Mutating a minibinder against a Streptomyces inhibens NTF2 family protein

The starting design was a three-helix minibinder of 78 residues, modelled against a nuclear transport factor 2 family protein from Streptomyces inhibens. All structures and outcomes here were computed, and none was measured.

Target sequence: MPTEEIPAAQADLLHRMYEIFNTQDVDDLTRAEFHPDVDWPNVLEGKRIHGVDGVLAYWKRQFAVAHPLVRIEGMAAEQDGRIAVHVRQGLRDANGDHWSDGTIDHVYTFRDGKVAHMEVREGTGPA

Starting binder: SEEERLKVIEEKMEELEKYSEELSSFDEDDPEKEEEYSKINEKAWEIVRELMELVNSPDISDELKQEILNFLEKFLAR

The two are predicted to dock like this:
Amino acid sequence: MPTEEIPAAQADLLHRMYEIFNTQDVDDLTRAEFHPDVDWPNVLEGKRIHGVDGVLAYWKRQFAVAHPLVRIEGMAAEQDGRIAVHVRQGLRDANGDHWSDGTIDHVYTFRDGKVAHMEVREGTGPA
Amino acid sequence: SEEERLKVIEEKMEELEKYSEELSSFDEDDPEKEEEYSKINEKAWEIVRELMELVNSPDISDELKQEILNFLEKFLAR
């Protein structure tokens, strides 16, 4: 399926978010474009993170020990207004020589034009 | 030896899975458990660091690197 009707501004923001995550230069965009009450998953701890500072701290803890890489493979608008991002993700060694290769969906809720919630979901992507 | 390295890796993976499950089961609102949660959280992240040190070791096989990275991907990059 081609990309569903996703607002251009939201699609552009999501692409930029994955770019800054991959370069680990996350502070400026995240502080500008995440809702102050953002709700984000912490998979290792099985918990939700609340607030921009918490999300940044969680990501930076990962960056301190690992080299995550995430790539958008597709996006689809959901009937309720959420946006499902089909993601290929992995980790590399310090030299970038190897990485794991997994797929998953990141499902985003926007509020007031800002990222308000993300949910990790087993993929329903293009198959 | 490679066999000994694999045993260490498997033990660390098992411990990380146990700590992750344990952290997930904590009641976030129980202040009596805050110190215990913090200790387990630090142990979990230390295991992540130790596994990545093994990944970056100069003589590790590609197979063991891949196994560790596939395992860690379940907890990170999400």

The binder's helix 1 and the following loop lay along target Leu44, Glu45 and Lys47. From helix 2, Tyr37 and Asn41 hydrogen-bonded to target Glu45, while Trp45 rested against target Leu44, Arg61, Gln62 and Val65. Helix 3 crossed target Gln89, Leu91, Asp93 and His98, and the tail reached target Val43 and Gln62. This design was the first incumbent, the best so far, on which each mutant was built.

The first mutant, E73D with F75M, left predicted binding essentially unchanged. In helix 3, the shorter Asp73 still hydrogen-bonded to target Gln89 and touched target Ser100. Met75 traded the phenylalanine's packing on target Leu44 for a backbone hydrogen bond, and binder Leu76 took up packing there, which may have compensated. The incumbent stayed.

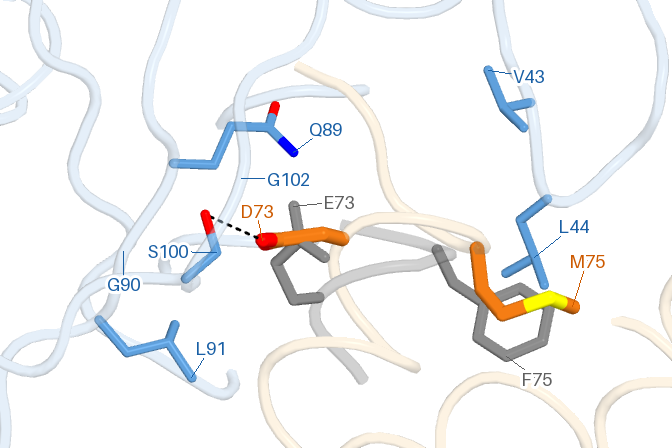
E73D and F75M near target Leu44, Gln89 and Ser100, with old side chains gray, new ones orange and target residues blue. These views use one predicted model apiece and draw its polar contacts as dashes; the text counts only contacts that most of the models share.

The model estimated that S20L, E28Y, Q66L and N70D together diminished binding. Leu20 still touched target Leu44 but had no hydroxyl to bond to its backbone, and binder Ser24 lost its bonds to target Glu45 and Lys47. Leu66 exchanged a hydrogen bond to target Trp99 for packing on His98. Tyr28 gained a bond to target Gly46, while Asp70 made no lasting contact. The loosening of helix 1 was one plausible cause.

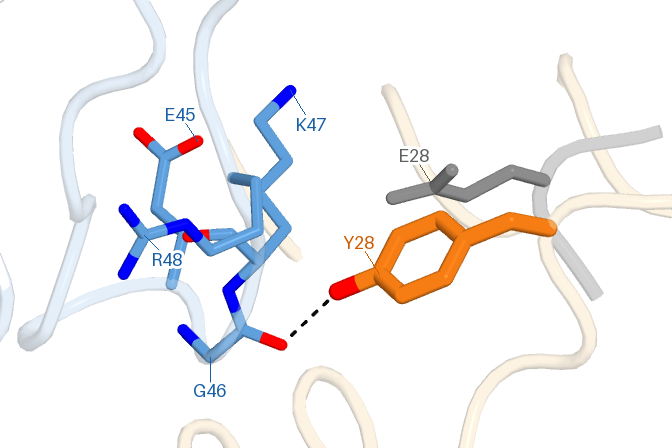
E28Y beside target Glu45, Gly46 and Lys47.

Grafting E42K and M52F onto the incumbent loosened its predicted grip. In helix 2, Glu42 had only grazed target Arg61, and Lys42 made no stable contact, perhaps because like charges repel. Phe52 kept target Ala66 and reached Leu91 but left Val65. Binder Asn41 also lost its bond to target Glu45, so a rigid ring may have seated the helix less well than flexible methionine.

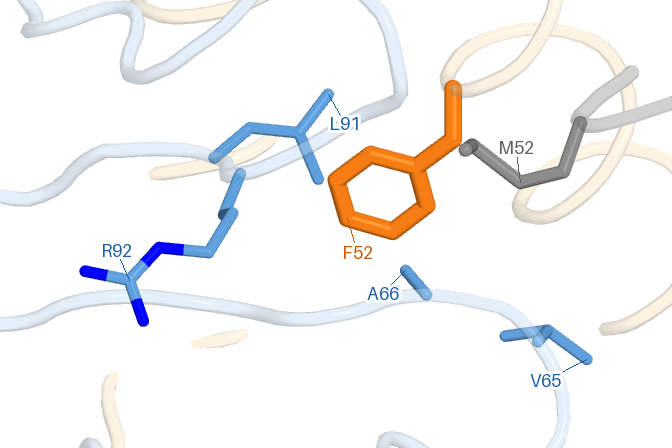
M52F among target Val65, Ala66 and Leu91.

I read F26L with N56S as a non-event for predicted binding. The binder's loop residue 26 bonded to target Lys47 through its backbone, which leucine supplied equally well. At the end of helix 2, Ser56 gave up the asparagine's hydrogen bond and packing at target Ala94, suggesting that those contacts mattered little.

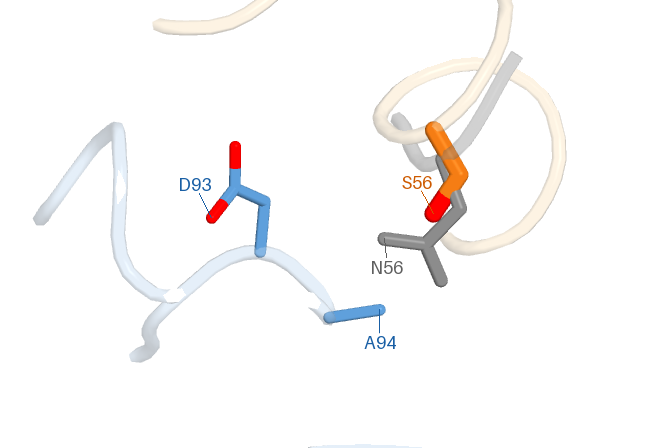
N56S next to target Asp93 and Ala94.

Carrying L16M and A77V, the binder was about level with the incumbent in modelled binding. Met16 covered target Leu44 as leucine had. In the tail, Val77 kept the backbone bond to target Gln62 and added packing on Pro68, Gln89, Gly90 and Leu91. That extra contact brought no evident benefit, and neither mutation was kept.

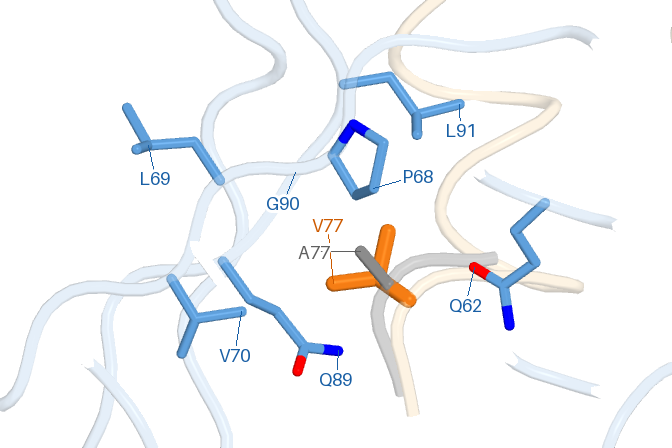
A77V among target Gln62, Pro68, Gln89, Gly90 and Leu91.

L16F, F26L, K65R and L72H weakened predicted binding. Phe16 and Leu26 preserved the old contacts. In helix 3, Arg65 hydrogen-bonded to target His98 but lacked the lysine's salt bridge to Asp93, and His72 set a polar ring against the nonpolar target Leu91. Either change could have been costly, though neither was tested alone.

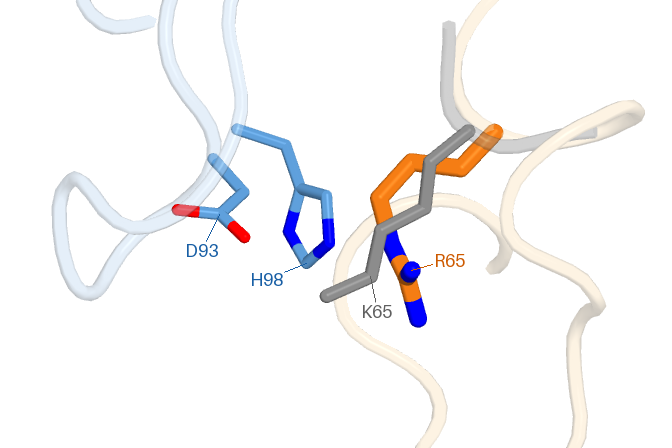
K65R beside target Asp93 and His98.

The model estimated that Q66M with A77G boosted binding. Met66 lost the glutamine's hydrogen bond to target Trp99 and only brushed that residue, while Gly77 kept the backbone bond to target Gln62. Neither site directly explained the gain. Elsewhere, binder Val48 met target Val65 and the backbone of binder Leu76 bonded to target Gln89, so glycine's flexibility may have let the tail settle differently. This mutant became the incumbent.

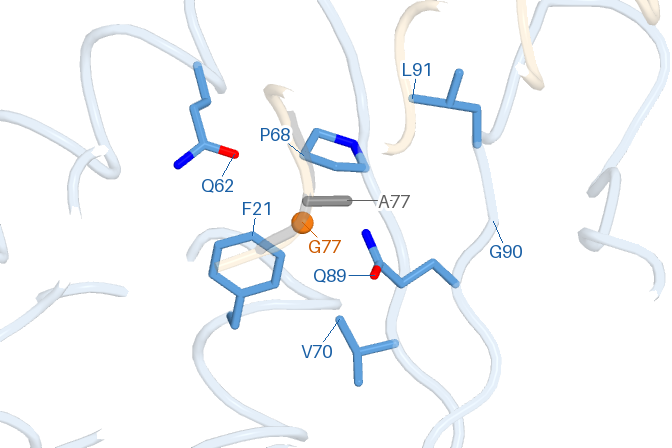
A77G near target Gln62, Pro68, Gln89 and Leu91.

Adding L23A and R49K to the new incumbent left its predicted grip much the same. Ala23 in helix 1 still touched target Glu45, though its backbone bond to Lys47 was gone, and Lys49 in helix 2 lay on target Val65 as arginine had. Binder Ser24 lost its backbone pairing with target Glu45, so that bond seemed dispensable here. The incumbent stayed.

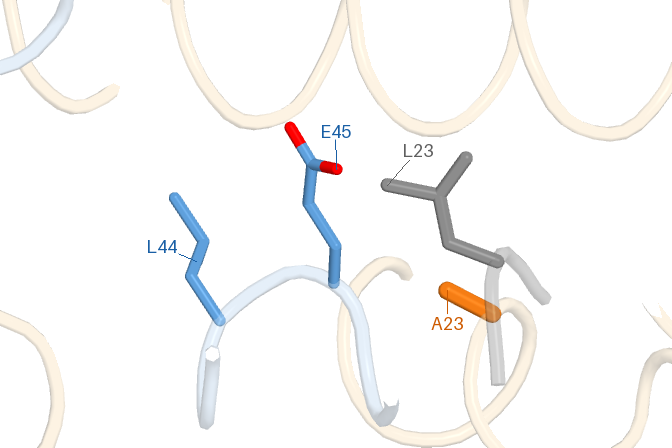
L23A beside target Leu44 and Glu45.

I counted L23H, Y37M, G77A and R78K as a loss for predicted binding. Met37 no longer engaged the target, forfeiting the tyrosine's hydrogen bond to Glu45 and its packing on Glu45 and Lys47. His23 bonded to the backbone of target Glu45, and Ala77 touched target Val43. Lys78 reached among target Tyr18, Phe21, Trp59, Val70 and His106. Placing a charge in those largely nonpolar surroundings may have compounded the loss of the tyrosine.

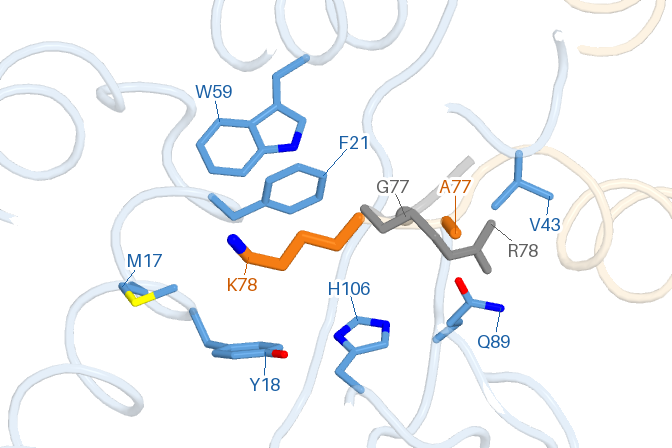
R78K and G77A near target Tyr18, Phe21, Val43, Trp59 and His106.

Carrying A44V and R49I, the binder was severely impaired in modelled binding. Val44 packed on target Leu44, which alanine had scarcely reached, and Ile49 still met target Val65. Binder Ser24 and Phe26 lost backbone bonds, but they had also done so in the neutral L23A and R49K mutant, so the contacts did not explain the size of the drop. Two beta-branched residues may have suited helix 2 poorly.

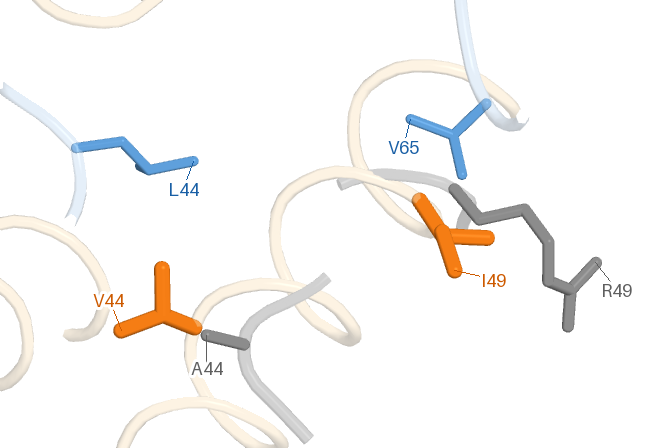
R49I and A44V against target Leu44 and Val65.

M52I, L72V, K74I and F75A weakened predicted binding. Ile52 added target Leu91 to its contact with Ala66, and Ile74 remained marginal at target Val43. Val72 drew away from the target, and Ala75 exchanged packing on target Leu44 for a backbone bond. The salt bridge from binder Lys65 to target Asp93 also broke. That break and the smaller side chains on helix 3 were both plausible causes.

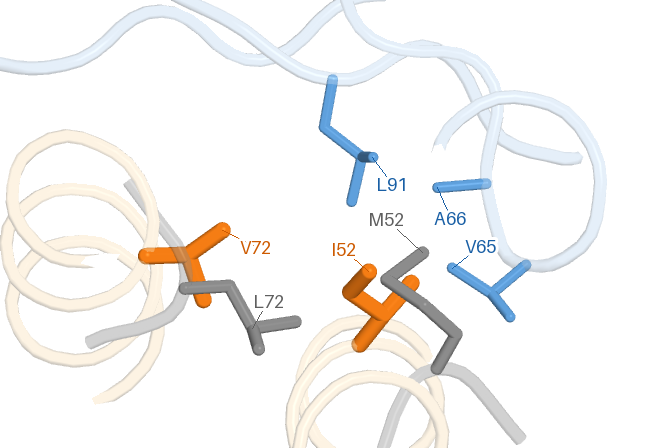
M52I and L72V near target Val65, Ala66 and Leu91.

The model estimated that W45Q with M52I diminished binding sharply. Binder Trp45 had spanned target Leu44, Tyr58, Arg61, Gln62 and Val65, whereas Gln45 touched only Arg61. A small polar side chain probably could not replace the broad indole face. Ile52 again reached target Leu91 and the salt bridge to target Asp93 again broke, so it may have shared the blame.

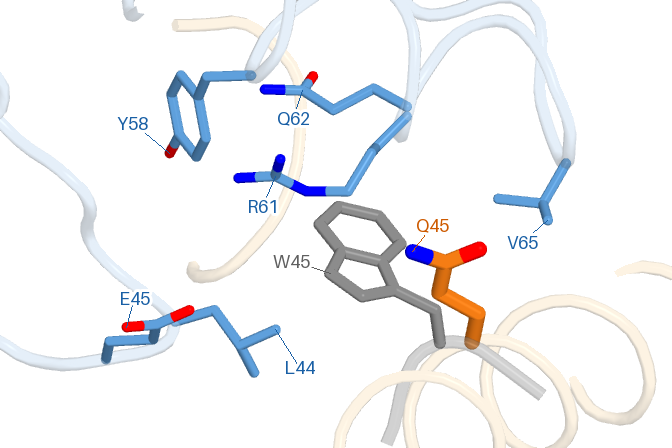
W45Q facing target Leu44, Tyr58, Arg61, Gln62 and Val65.

Grafting E28L, E42P, E73N and R78N onto the incumbent improved its predicted grip. The clearest change was at the tail, where Asn78 left the arginine's contacts and bonded through its own backbone to target Trp40 and Trp59, and through its side chain to target Tyr58 and the backbone of Pro41. Asn73 bonded to the backbone of target Gln89, Leu28 still packed on target Lys47, and Pro42 hardly met target Arg61. A compact, neutral amide may have suited the tail's aromatic surroundings, but the credit could not be divided. All four mutations entered the incumbent.

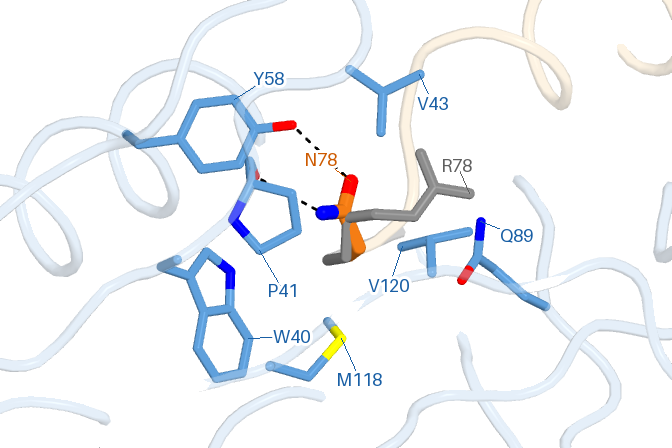
R78N among target Trp40, Pro41, Val43 and Tyr58.

To my reading, F26L, Y37W, K65H and L76G were a loss for predicted binding. Leu26 kept its backbone bond, but Trp37 lost the hydrogen bond to target Glu45, and His65 reduced the salt bridge with target Asp93 to a hydrogen bond. Gly76 had no side chain to pack on target Gln62 and Leu91. F26L had been tolerated earlier, so the other three were likelier causes.

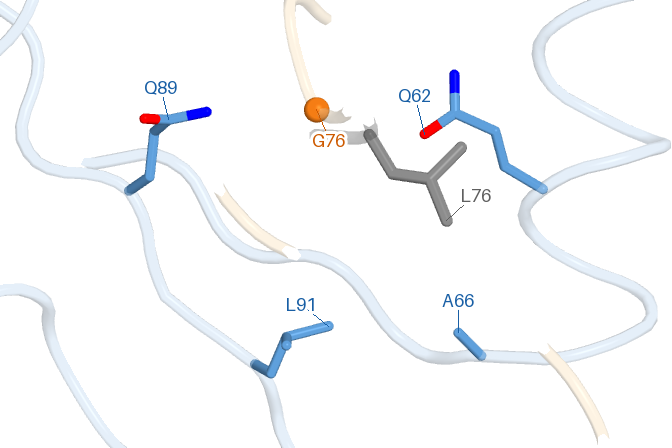
L76G near target Gln62, Gln89 and Leu91.

With L16Q, S20I, W45T and R49K, the binder fell far below the incumbent in modelled binding. Gln16 left target Leu44, and Ile20 could not bond to that residue's backbone. Thr45 only skimmed target Val65, abandoning the tryptophan's broad patch, while Lys49 kept its contact. As with W45Q, the missing indole seemed the likeliest cause, though helix 1 may have contributed.

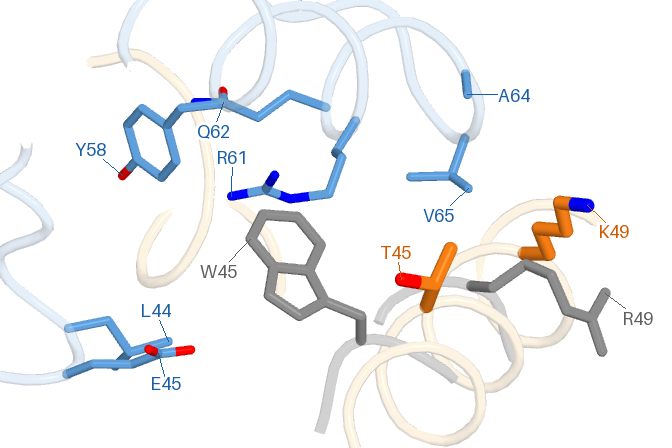
W45T and R49K facing target Leu44, Tyr58, Arg61, Gln62 and Val65.

S20H with F75Y left predicted binding about where it was. Unlike leucine or isoleucine, His20 could donate hydrogen bonds, and it reached the backbone of target Val43 and Leu44. Tyr75 retained the phenylalanine's packing and backbone bond at target Leu44. Both appeared to do the old residues' jobs, and the incumbent stayed.

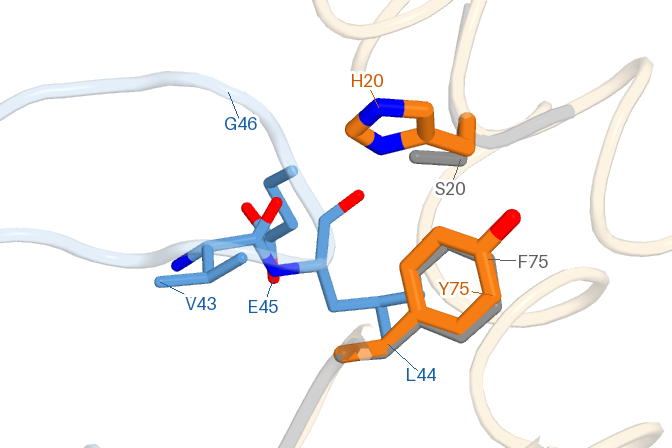
S20H and F75Y beside target Val43, Leu44 and Glu45.

The best design overall carried E28L, E42P, Q66M, E73N, A77G and R78N. It was predicted to bind better than the start, with a confidently modelled interface.

Final binder: SEEERLKVIEEKMEELEKYSEELSSFDLDDPEKEEEYSKINPKAWEIVRELMELVNSPDISDELKMEILNFLNKFLGN

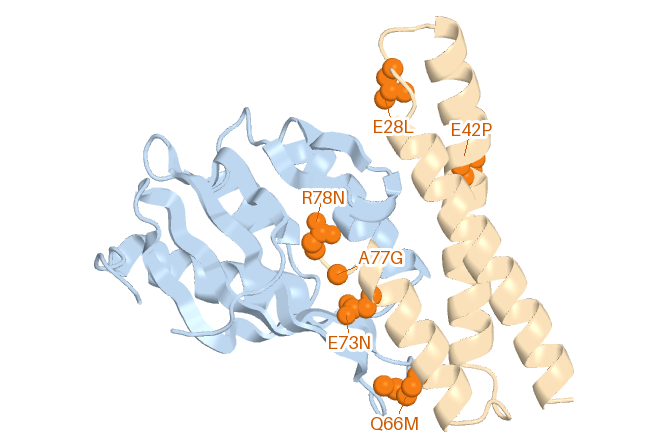
The whole final complex, with the target pale blue, the binder pale orange and side chains that differ from the start as orange spheres.

Since mutations always came in groups, the preferences at single positions remained inferences. Above all, the predictions favored a broad aromatic at binder position 45, with tryptophan covering target Leu44, Tyr58, Arg61, Gln62 and Val65. Around target Leu44 and Glu45, they favored a nonpolar residue at binder position 16, a hydrogen-bond donor at 20 and tyrosine at 37. Further along the binder, they favored Met52 against target Val65 and Ala66, Lys65 paired with target Asp93, and leucines at 72 and 76 against target Leu91. The preferred tail ended in flexible Gly77 and neutral Asn78, bonding to target Trp40, Pro41, Tyr58, Trp59 and Gln62.

The predictions argued against shrinking the binder's Trp45, putting lysine at its C-terminus, or introducing beta-branched residues at its positions 44 and 49 together. Added nonpolar contact alone was no reliable route to better modelled binding.